The target was an AraC effector-binding domain-containing protein from Bacillota, or possibly one domain of it. Its site spanned helices, strands and loops, mixing aromatic and aliphatic side chains with charged ones, many of them acidic.

Target sequence: MDYRIVEKDPIRLIAKVEQFLNESIDDSSKVKNEIPGFWERSGKTADFDTLKEHALTEDLYGVCAPISKDRDYFDYGIGMLHDGSQIPAGYQIWEVKPTFWAVFPSIGDSPDCIGETWERIFKEFLPGSNYQMLDDTDFELYPAQKEDDLFCEIWIPVMKKLA

Starting nanobody (VHH): EVQLVESGGGLVQPGGSLTLSCAASGFLVEGWTMAWYRQAPGKKRELVAGILNSGSTRYMDSVKGRFTISRDNAKNSVYLQMNSLRAEDTAVYYCAARLHPTVLKKYWGQGTLVTVSS

Predicted complex (target, then binder):
């Protein structure tokens, strides 16, 4: 599968953040409804307009924190690049640590392609490369101006495997 | 190719114990959410126990204190220790792997039958 390795300075976002239960207790349909529902609500409210007013670019980020060690919750944020200045109530600054990233184009015209890309990451990339995924923040990047057929990019934190 | 292979099912008397095993290949269980589900005839598949990438565990209420999920990274395997078995625990038990919290797709084993009967 196609990928690139990128070293990135810290990524700072203005984000709307919600906490989600990792839905391992029940059929996964509840998780599908919760996160897509978050995107849908954000699109129906002024959230995207507020993000844009405080953002450096119009690229959107879907940011997934690691599942909490004490609980099966995780934070998920919808955000845009920010310069660290003041932000309105209800939003927060989300700092993503500098690291090496493996970056995967997710090609398709619907969100189903994201799951397909994750499948290939697990089946092809992680077993077949010299990289291991870190237990840290990962994200989807939705460029404001997309090339044909690109749905988003999936960015996972990586390091080289020990020899 | 991703595969999950369950074993350890069988016939057991009420009050008995059984250990189920799930051997994984094509991925490393260490970084992923692994779970056991069960499906009794005519019923919906339900989560029995899960173990997160952090090692944190979760159980359905009816099995708490009786069942224990565990993971052995060196053997790339997940286990379900079932104690104090009851007739209502009779089901086909499936191992499942979930790749990412935002992805709904799961990988499933073929299942192993557990029958609790006198």
């Amino acid at each position: 599968m196609d990928y690139r390795i990128v070293e990135k300075d810290p990524i700072r976002l203005i984000a709307k953040v919600e906490q989600f239960l990792n839905e391992s207790i029940d059929d996964s349909s509840k998780v599908k409804n919760e996160i897509p529902g978050f995107w849908e609500r954000s699109g129906k409210t002024a959230d995207f307009d507020t993000l844009k007013e405080h953002a450096l670019t119009e690229d959107l980020y879907g940011v997934c924190a690691p599942i909490s060690k004490d609980r099966d919750y995780f934070d998920y944020g919808i955000g845009m690049l920010h310069d660290g200045s003041q932000i309105p109530a209800g939003y927060q600054i989300w700092e993503v640590k500098p690291t090496f990233w493996a970056v995967f184009p997710s090609i398709g015209d619907s969100p189903d392609c994201i799951g397909e890309t994750w499948e290939r990451i697990f089946k092809e990339f992680l077993p077949g490369s010299n990289y291991q995924m870190l237990d840290d923040t990962d994200f989807e990047l939705y460029p404001a101006q997309k090339e044909d057929d690109l749905f988003c990019e999936i960015w996972i934190p990586v390091m080289k495997k020990l020899a | 190719e991703v595969q999950l292979v369950e074993s350890g099912g069988g016939l057991v008397q009420p009050g008995g114990s059984l250990t189920l095993s799930c051997a994984a290949s094509g991925f490393l269980v260490e970084g992923w959410t692994m779970a056991w589900y069960r499906q009794a005839p005519g019923k919906k598949r339900e989560l029995v126990a899960g173990i997160l990438n952090s090692g944190s565990t979760r159980y359905m209420d009816s099995v708490k204190g009786r069942f224990t999920i565990s993971r052995d990274n060196a053997k790339n395997s997940v286990y379900l220790q079932m104690n104090s078995l009851r007739a209502e625990d009779t089901a086909v038990y499936y191992c499942a792997a979930r790749l990412h919290p935002t992805v709904l797709k799961k990988y499933w084993g073929q299942g192993t039958l557990v029958t609790v009967s006198s």

Numbering runs sequentially along each chain and follows no antibody scheme. All structures and binding effects described here were computed, not measured. Each mutant was built on the best design so far, called the template, and mutations always refer to the binder.

## S56→Y, R58→Y, L99→S

S56→Y and R58→Y in CDR2, with L99→S in CDR3, were flagged for a predicted affinity loss. In the template, R58 lay against target I25 and formed a salt bridge with D72, L99 met target F122, and S56 grazed target K69. The mutant could not be placed reliably, leaving the cause open, and was dropped.

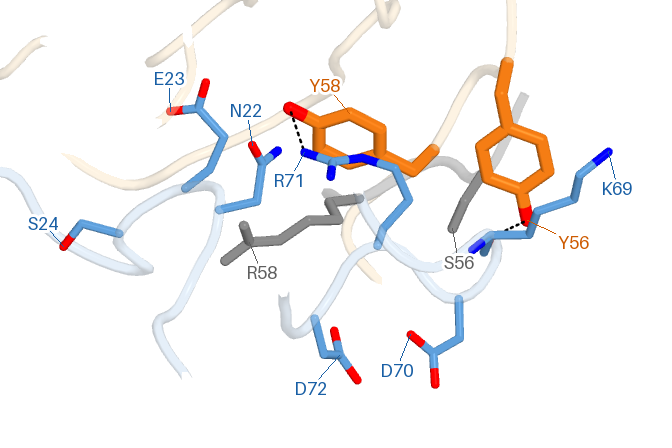
R58→Y and S56→Y near target K69, R71 and D72, with old side chains gray, new ones orange and target residues blue. Dashes in these pictures mark polar contacts in a single prediction; the description keeps to bonds found in a majority of the models.

## G31→Y

G31→Y in CDR1 was annotated as a large improvement in predicted affinity. Glycine had made no lasting contact, whereas tyrosine packed against target F122, L126, Q132 and M133 and hydrogen-bonded to the M133 backbone. Covering this largely hydrophobic patch with a ring probably outweighed losses elsewhere, including binder R58's salt bridge. The mutant became the template.

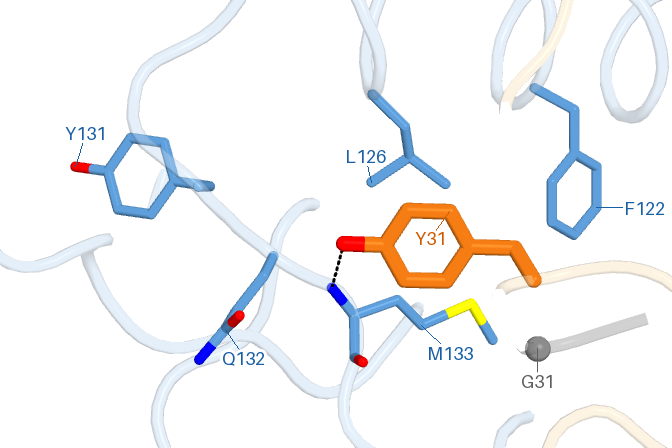
G31→Y beside target F122, L126, Q132 and M133.

## L28→G, H100→Y

With L28→G in CDR1 and H100→Y in CDR3, the modelled complex seemed far more loosely bound. L28 had touched target P127, while H100 sat against target C64, W118 and D138, hydrogen-bonding to the aspartate. No dependable structure emerged to separate the effects, and neither mutation was kept.

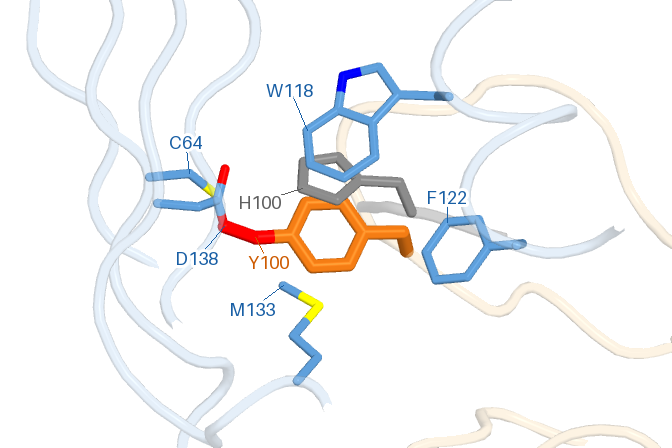
H100→Y among target C64, W118 and D138.

## T102→A

With T102→A in CDR3, the binder underperformed the template in predicted binding and was set aside. Threonine had rested against target I35 and Y76, which the shorter alanine hardly reached. Binder Y31 also lost its packing with target Q132 and M133, so the cost may have extended beyond CDR3.

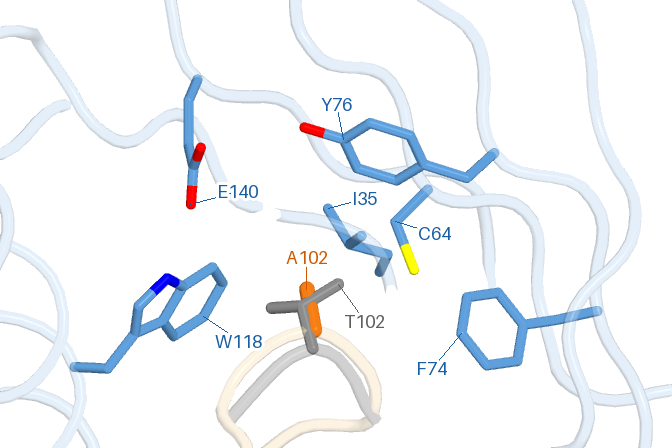
T102→A near target I35, F74 and Y76.

## K106→N

K106→N in CDR3 was predicted to leave binding essentially unchanged. Lysine had no consistent partner, and asparagine only brushed target I25 and V31, suggesting a peripheral position, although the binder shifted on the target. The template stayed.

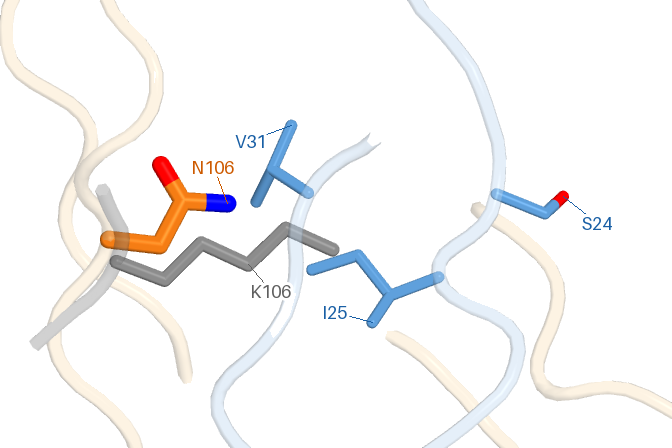
K106→N near target S24, I25 and V31.

## Y31→F, T102→Y

Y31→F with T102→Y drew a flag for a large predicted affinity loss and was discarded. The first removed a hydroxyl from the residue that hydrogen-bonded to target M133, and the second put a bulky ring where threonine had met target I35 and Y76. Crowding was plausible, but no trustworthy pose was available to check it.

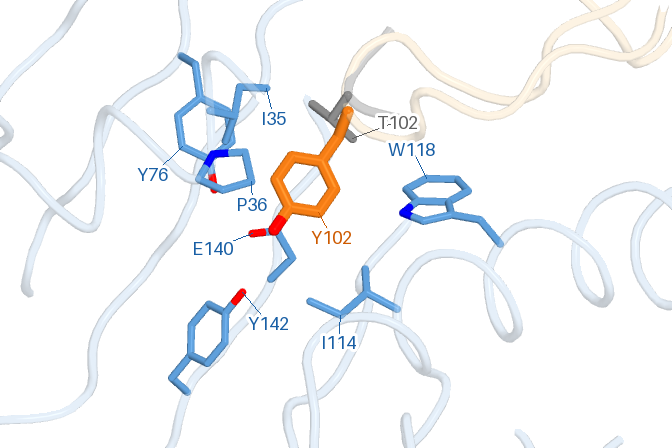
T102→Y among target I35, Y76, W118 and E140.

## H100→I

The annotation for H100→I was a steep decline from the template in computed affinity. Although the mutant's placement was uncertain, isoleucine's side chain cannot reproduce the hydrogen bond to target D138 or offer a flat ring to W118. Histidine's shape, polarity or both therefore appeared important, and it was retained.

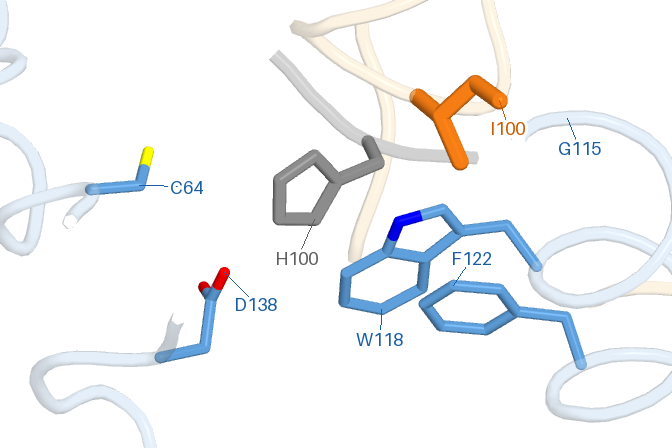
H100→I beside target C64, W118 and D138.

## R98→Q, L104→P

With R98→Q and L104→P in CDR3, the modelled complex seemed more tightly bound. Arginine had only skimmed target N22 and E23, whereas glutamine hydrogen-bonded to S24. Proline traded leucine's faint contact with target K32 for packing against N33. Binder T102 gained a backbone hydrogen bond to target N33, and binder R58 regained its salt bridge. The loop may have seated better, though neither mutation could be credited alone. Both entered the template.

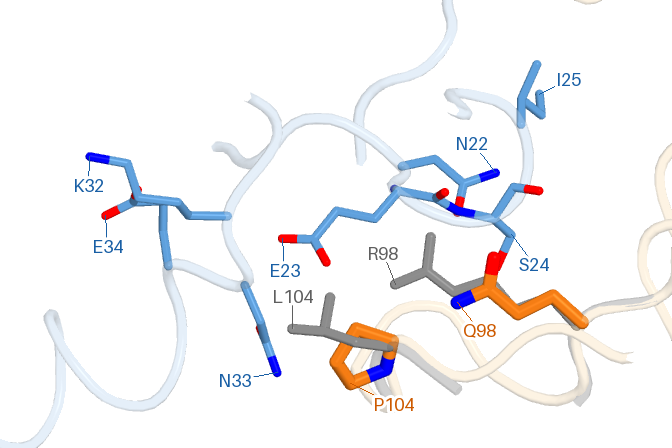
R98→Q and L104→P near target N22, S24, K32 and N33.

## G26→L, L52→R, T102→L

Carrying G26→L in CDR1, L52→R in CDR2 and T102→L, the binder fell far short of the template in predicted binding. Position 26 lost a faint contact with target K123, and R52 kept target I67 but lost I25. L102 still met target I35, F74 and Y76, but lacked the C64 contact and the backbone bond to N33. These scattered losses singled out no mutation, and none was kept.

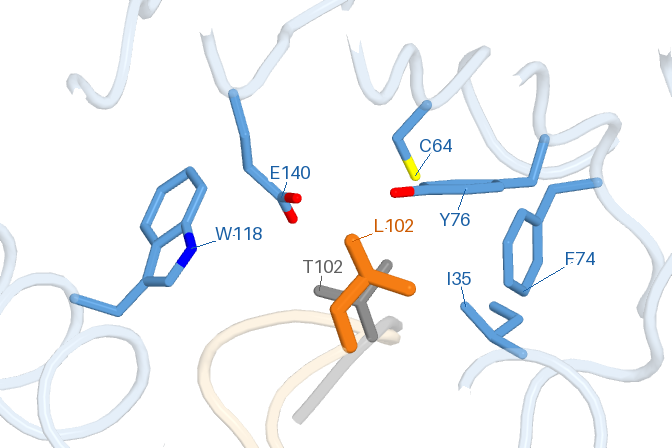
T102→L among target I35, C64, F74 and Y76.

## W32→L, P104→Y, K105→R

W32→L in CDR1, with P104→Y and K105→R in CDR3, was predicted to strengthen binding greatly. L32 met target F122 as tryptophan had, R105 preserved the salt bridge to target E119, and Y104 only grazed target V31, K32 and N33, where proline had packed against N33. Binder Y31 even lost its hydrogen bond. The contacts did not explain the gain, but all three mutations were carried forward.

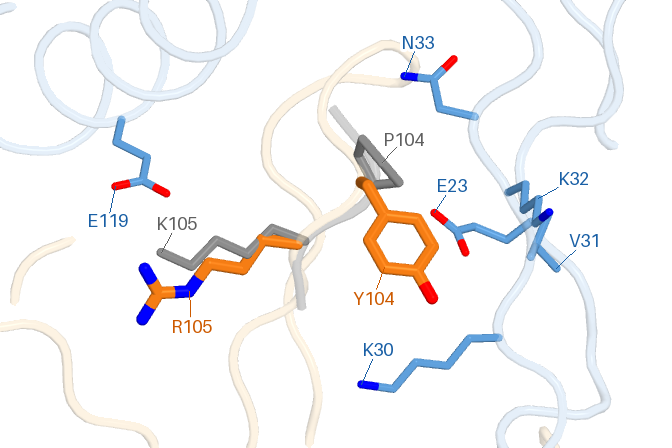
P104→Y and K105→R near target V31, K32, N33 and E119.

## Y31→A, L32→M, Y104→N

Y31→A, L32→M and Y104→N were flagged for a loss of computed affinity and were not adopted. Alanine kept target F122 but gave up L126, Q132 and M133. M32 still met target F122, and position 104 remained marginal. The missing ring at 31 was the likeliest cause, though it was not isolated here.

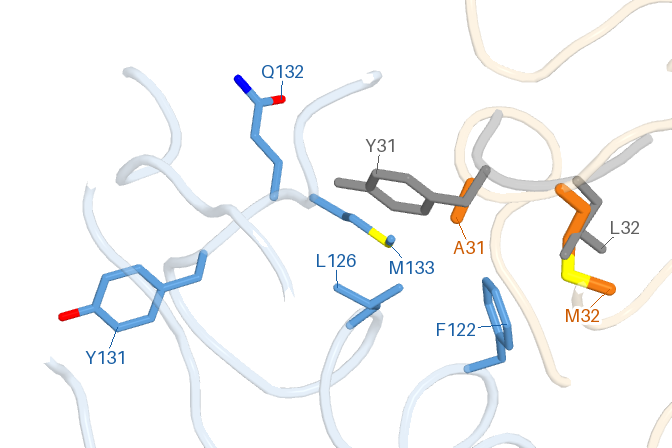
Y31→A and L32→M beside target F122, L126, Q132 and M133.

## R58→E, L99→W

R58→E with L99→W was annotated as a sharp decline in predicted affinity. Arginine had hydrogen-bonded to the backbone of target S68, K69 and R71 and paired with D72, whereas glutamate merely leaned on R71. W99 kept target E119 and F122 and added K123. Repulsion from target D72, tryptophan's bulk or both could have been responsible. The template was unchanged.

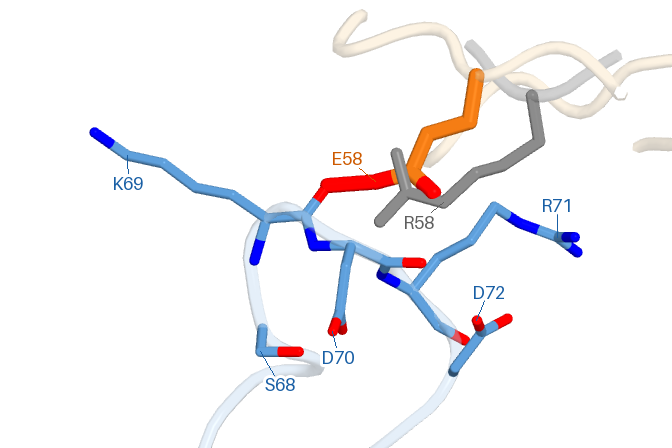
R58→E beside target S68, K69, R71 and D72.

## R58→Y

With R58→Y alone, the binder roughly matched the template in predicted binding and did not replace it. Tyrosine gave up arginine's hydrogen bonds and salt bridge but lay against target I25 and R71. Packing apparently compensated, so a positive charge seemed optional here.

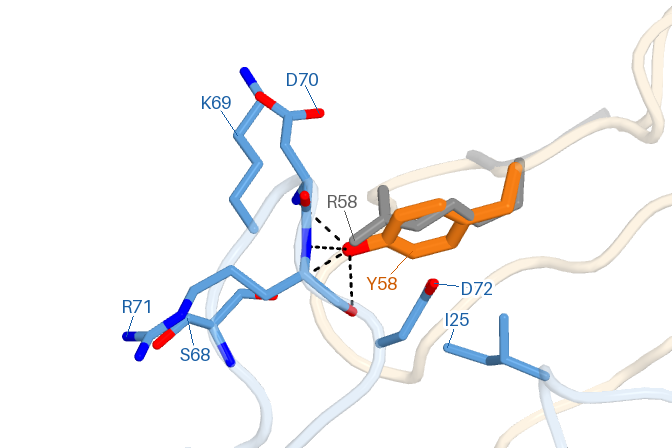
R58→Y near target I25, R71 and D72.

## L99→Y, Y104→K

L99→Y with Y104→K was predicted to weaken binding. Y99 met target E119 and F122 as leucine had, and K104 exchanged light contacts for a salt bridge with target E34. These contacts did not account for the decline, a reminder that an added charge pair guarantees nothing. Both mutations were dropped.

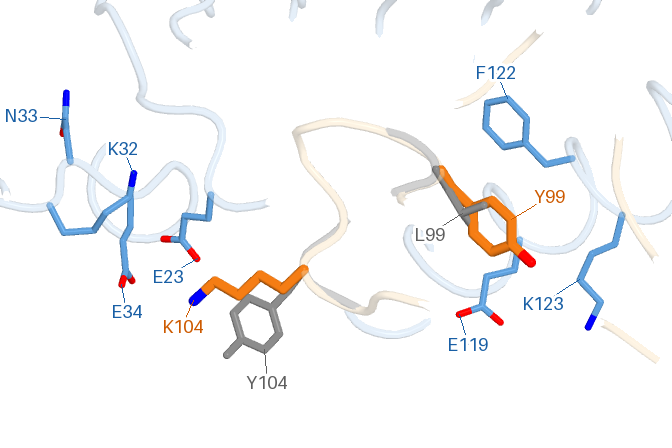
L99→Y and Y104→K near target E34, E119 and F122.

## Y31→R, Q98→N, H100→M

Y31→R, Q98→N and H100→M raised a flag for a large predicted affinity loss. They replaced the ring on the target's F122 patch, shortened the glutamine bonded to target N22, and removed the histidine bonded to target D138. The mutant had no reliable pose and was rejected. Earlier single mutations suggested that positions 31 and 100 both contributed.

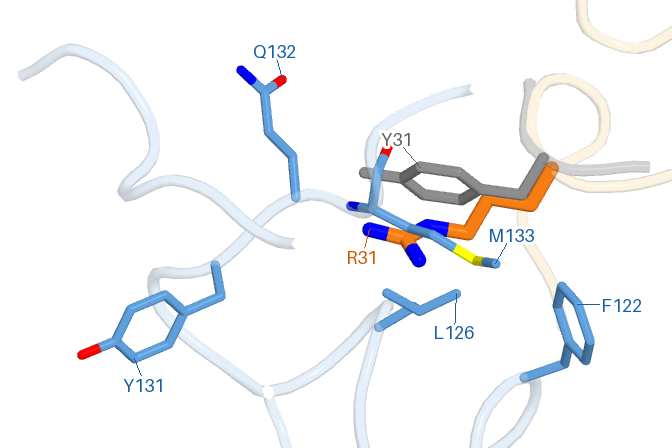
Y31→R, laid onto the template's pose, near target F122, L126 and M133.

## T102→R, Y104→D

With T102→R and Y104→D, the modelled complex seemed about as tightly bound. Arginine lost threonine's contacts with target N33 and Y76, but reached I35 and I114 and formed a salt bridge with E140. D104 scarcely met target N33. A flexible side chain finding an acidic partner may have offset the losses. The template stayed.

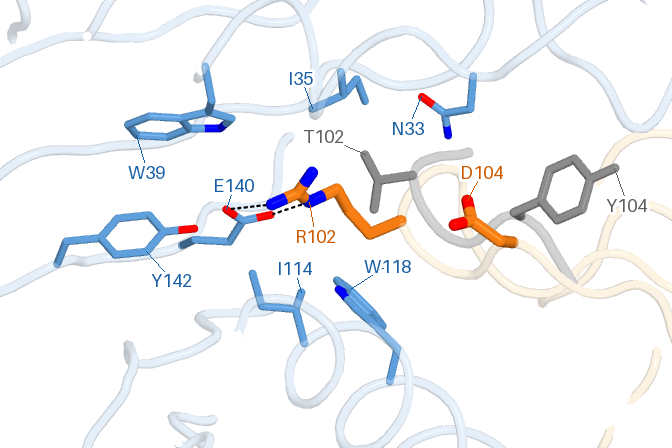
T102→R and Y104→D near target N33, I35, I114 and E140.

## Final design and target preferences

The best design carried G31→Y, W32→L, R98→Q, L104→Y (by way of proline) and K105→R, and was predicted to bind far better than the start.

Final sequence: EVQLVESGGGLVQPGGSLTLSCAASGFLVEYLTMAWYRQAPGKKRELVAGILNSGSTRYMDSVKGRFTISRDNAKNSVYLQMNSLRAEDTAVYYCAAQLHPTVYRKYWGQGTLVTVSS

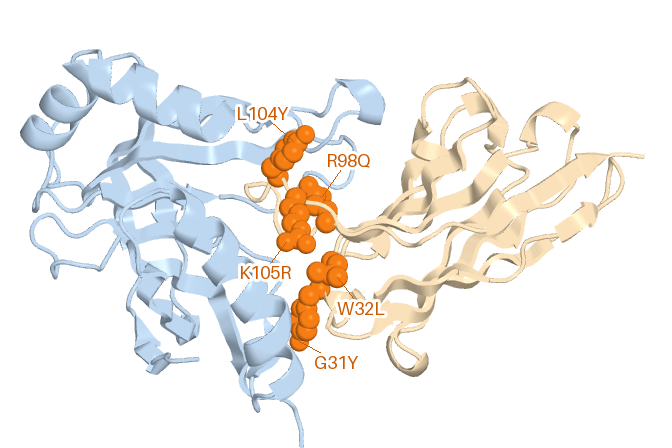
The final complex, with the target pale blue, the binder pale orange and side chains that differ from the start as orange spheres.

The predictions most clearly favored tyrosine at binder position 31, covering target F122, L126, Q132 and M133, and histidine at 100, lying against target W118 and bonding to D138. At 102 they favored threonine, with arginine tolerated alongside D104. At 58, either arginine or tyrosine suited the target loop around R71.

Binder L32 and L99 supplied aliphatic packing against target F122, Q98 a neutral hydrogen-bonding partner for target N22, and R105 a positive charge for target E119. Support for these, and for Y104, came only from combined mutations.

The predictions argued against stripping the ring from 31, replacing H100 or shrinking 102 to alanine. Less certainly, because other mutations accompanied them, they also disfavored leucine or tyrosine at 102, glutamate at 58, and serine or a large aromatic at 99.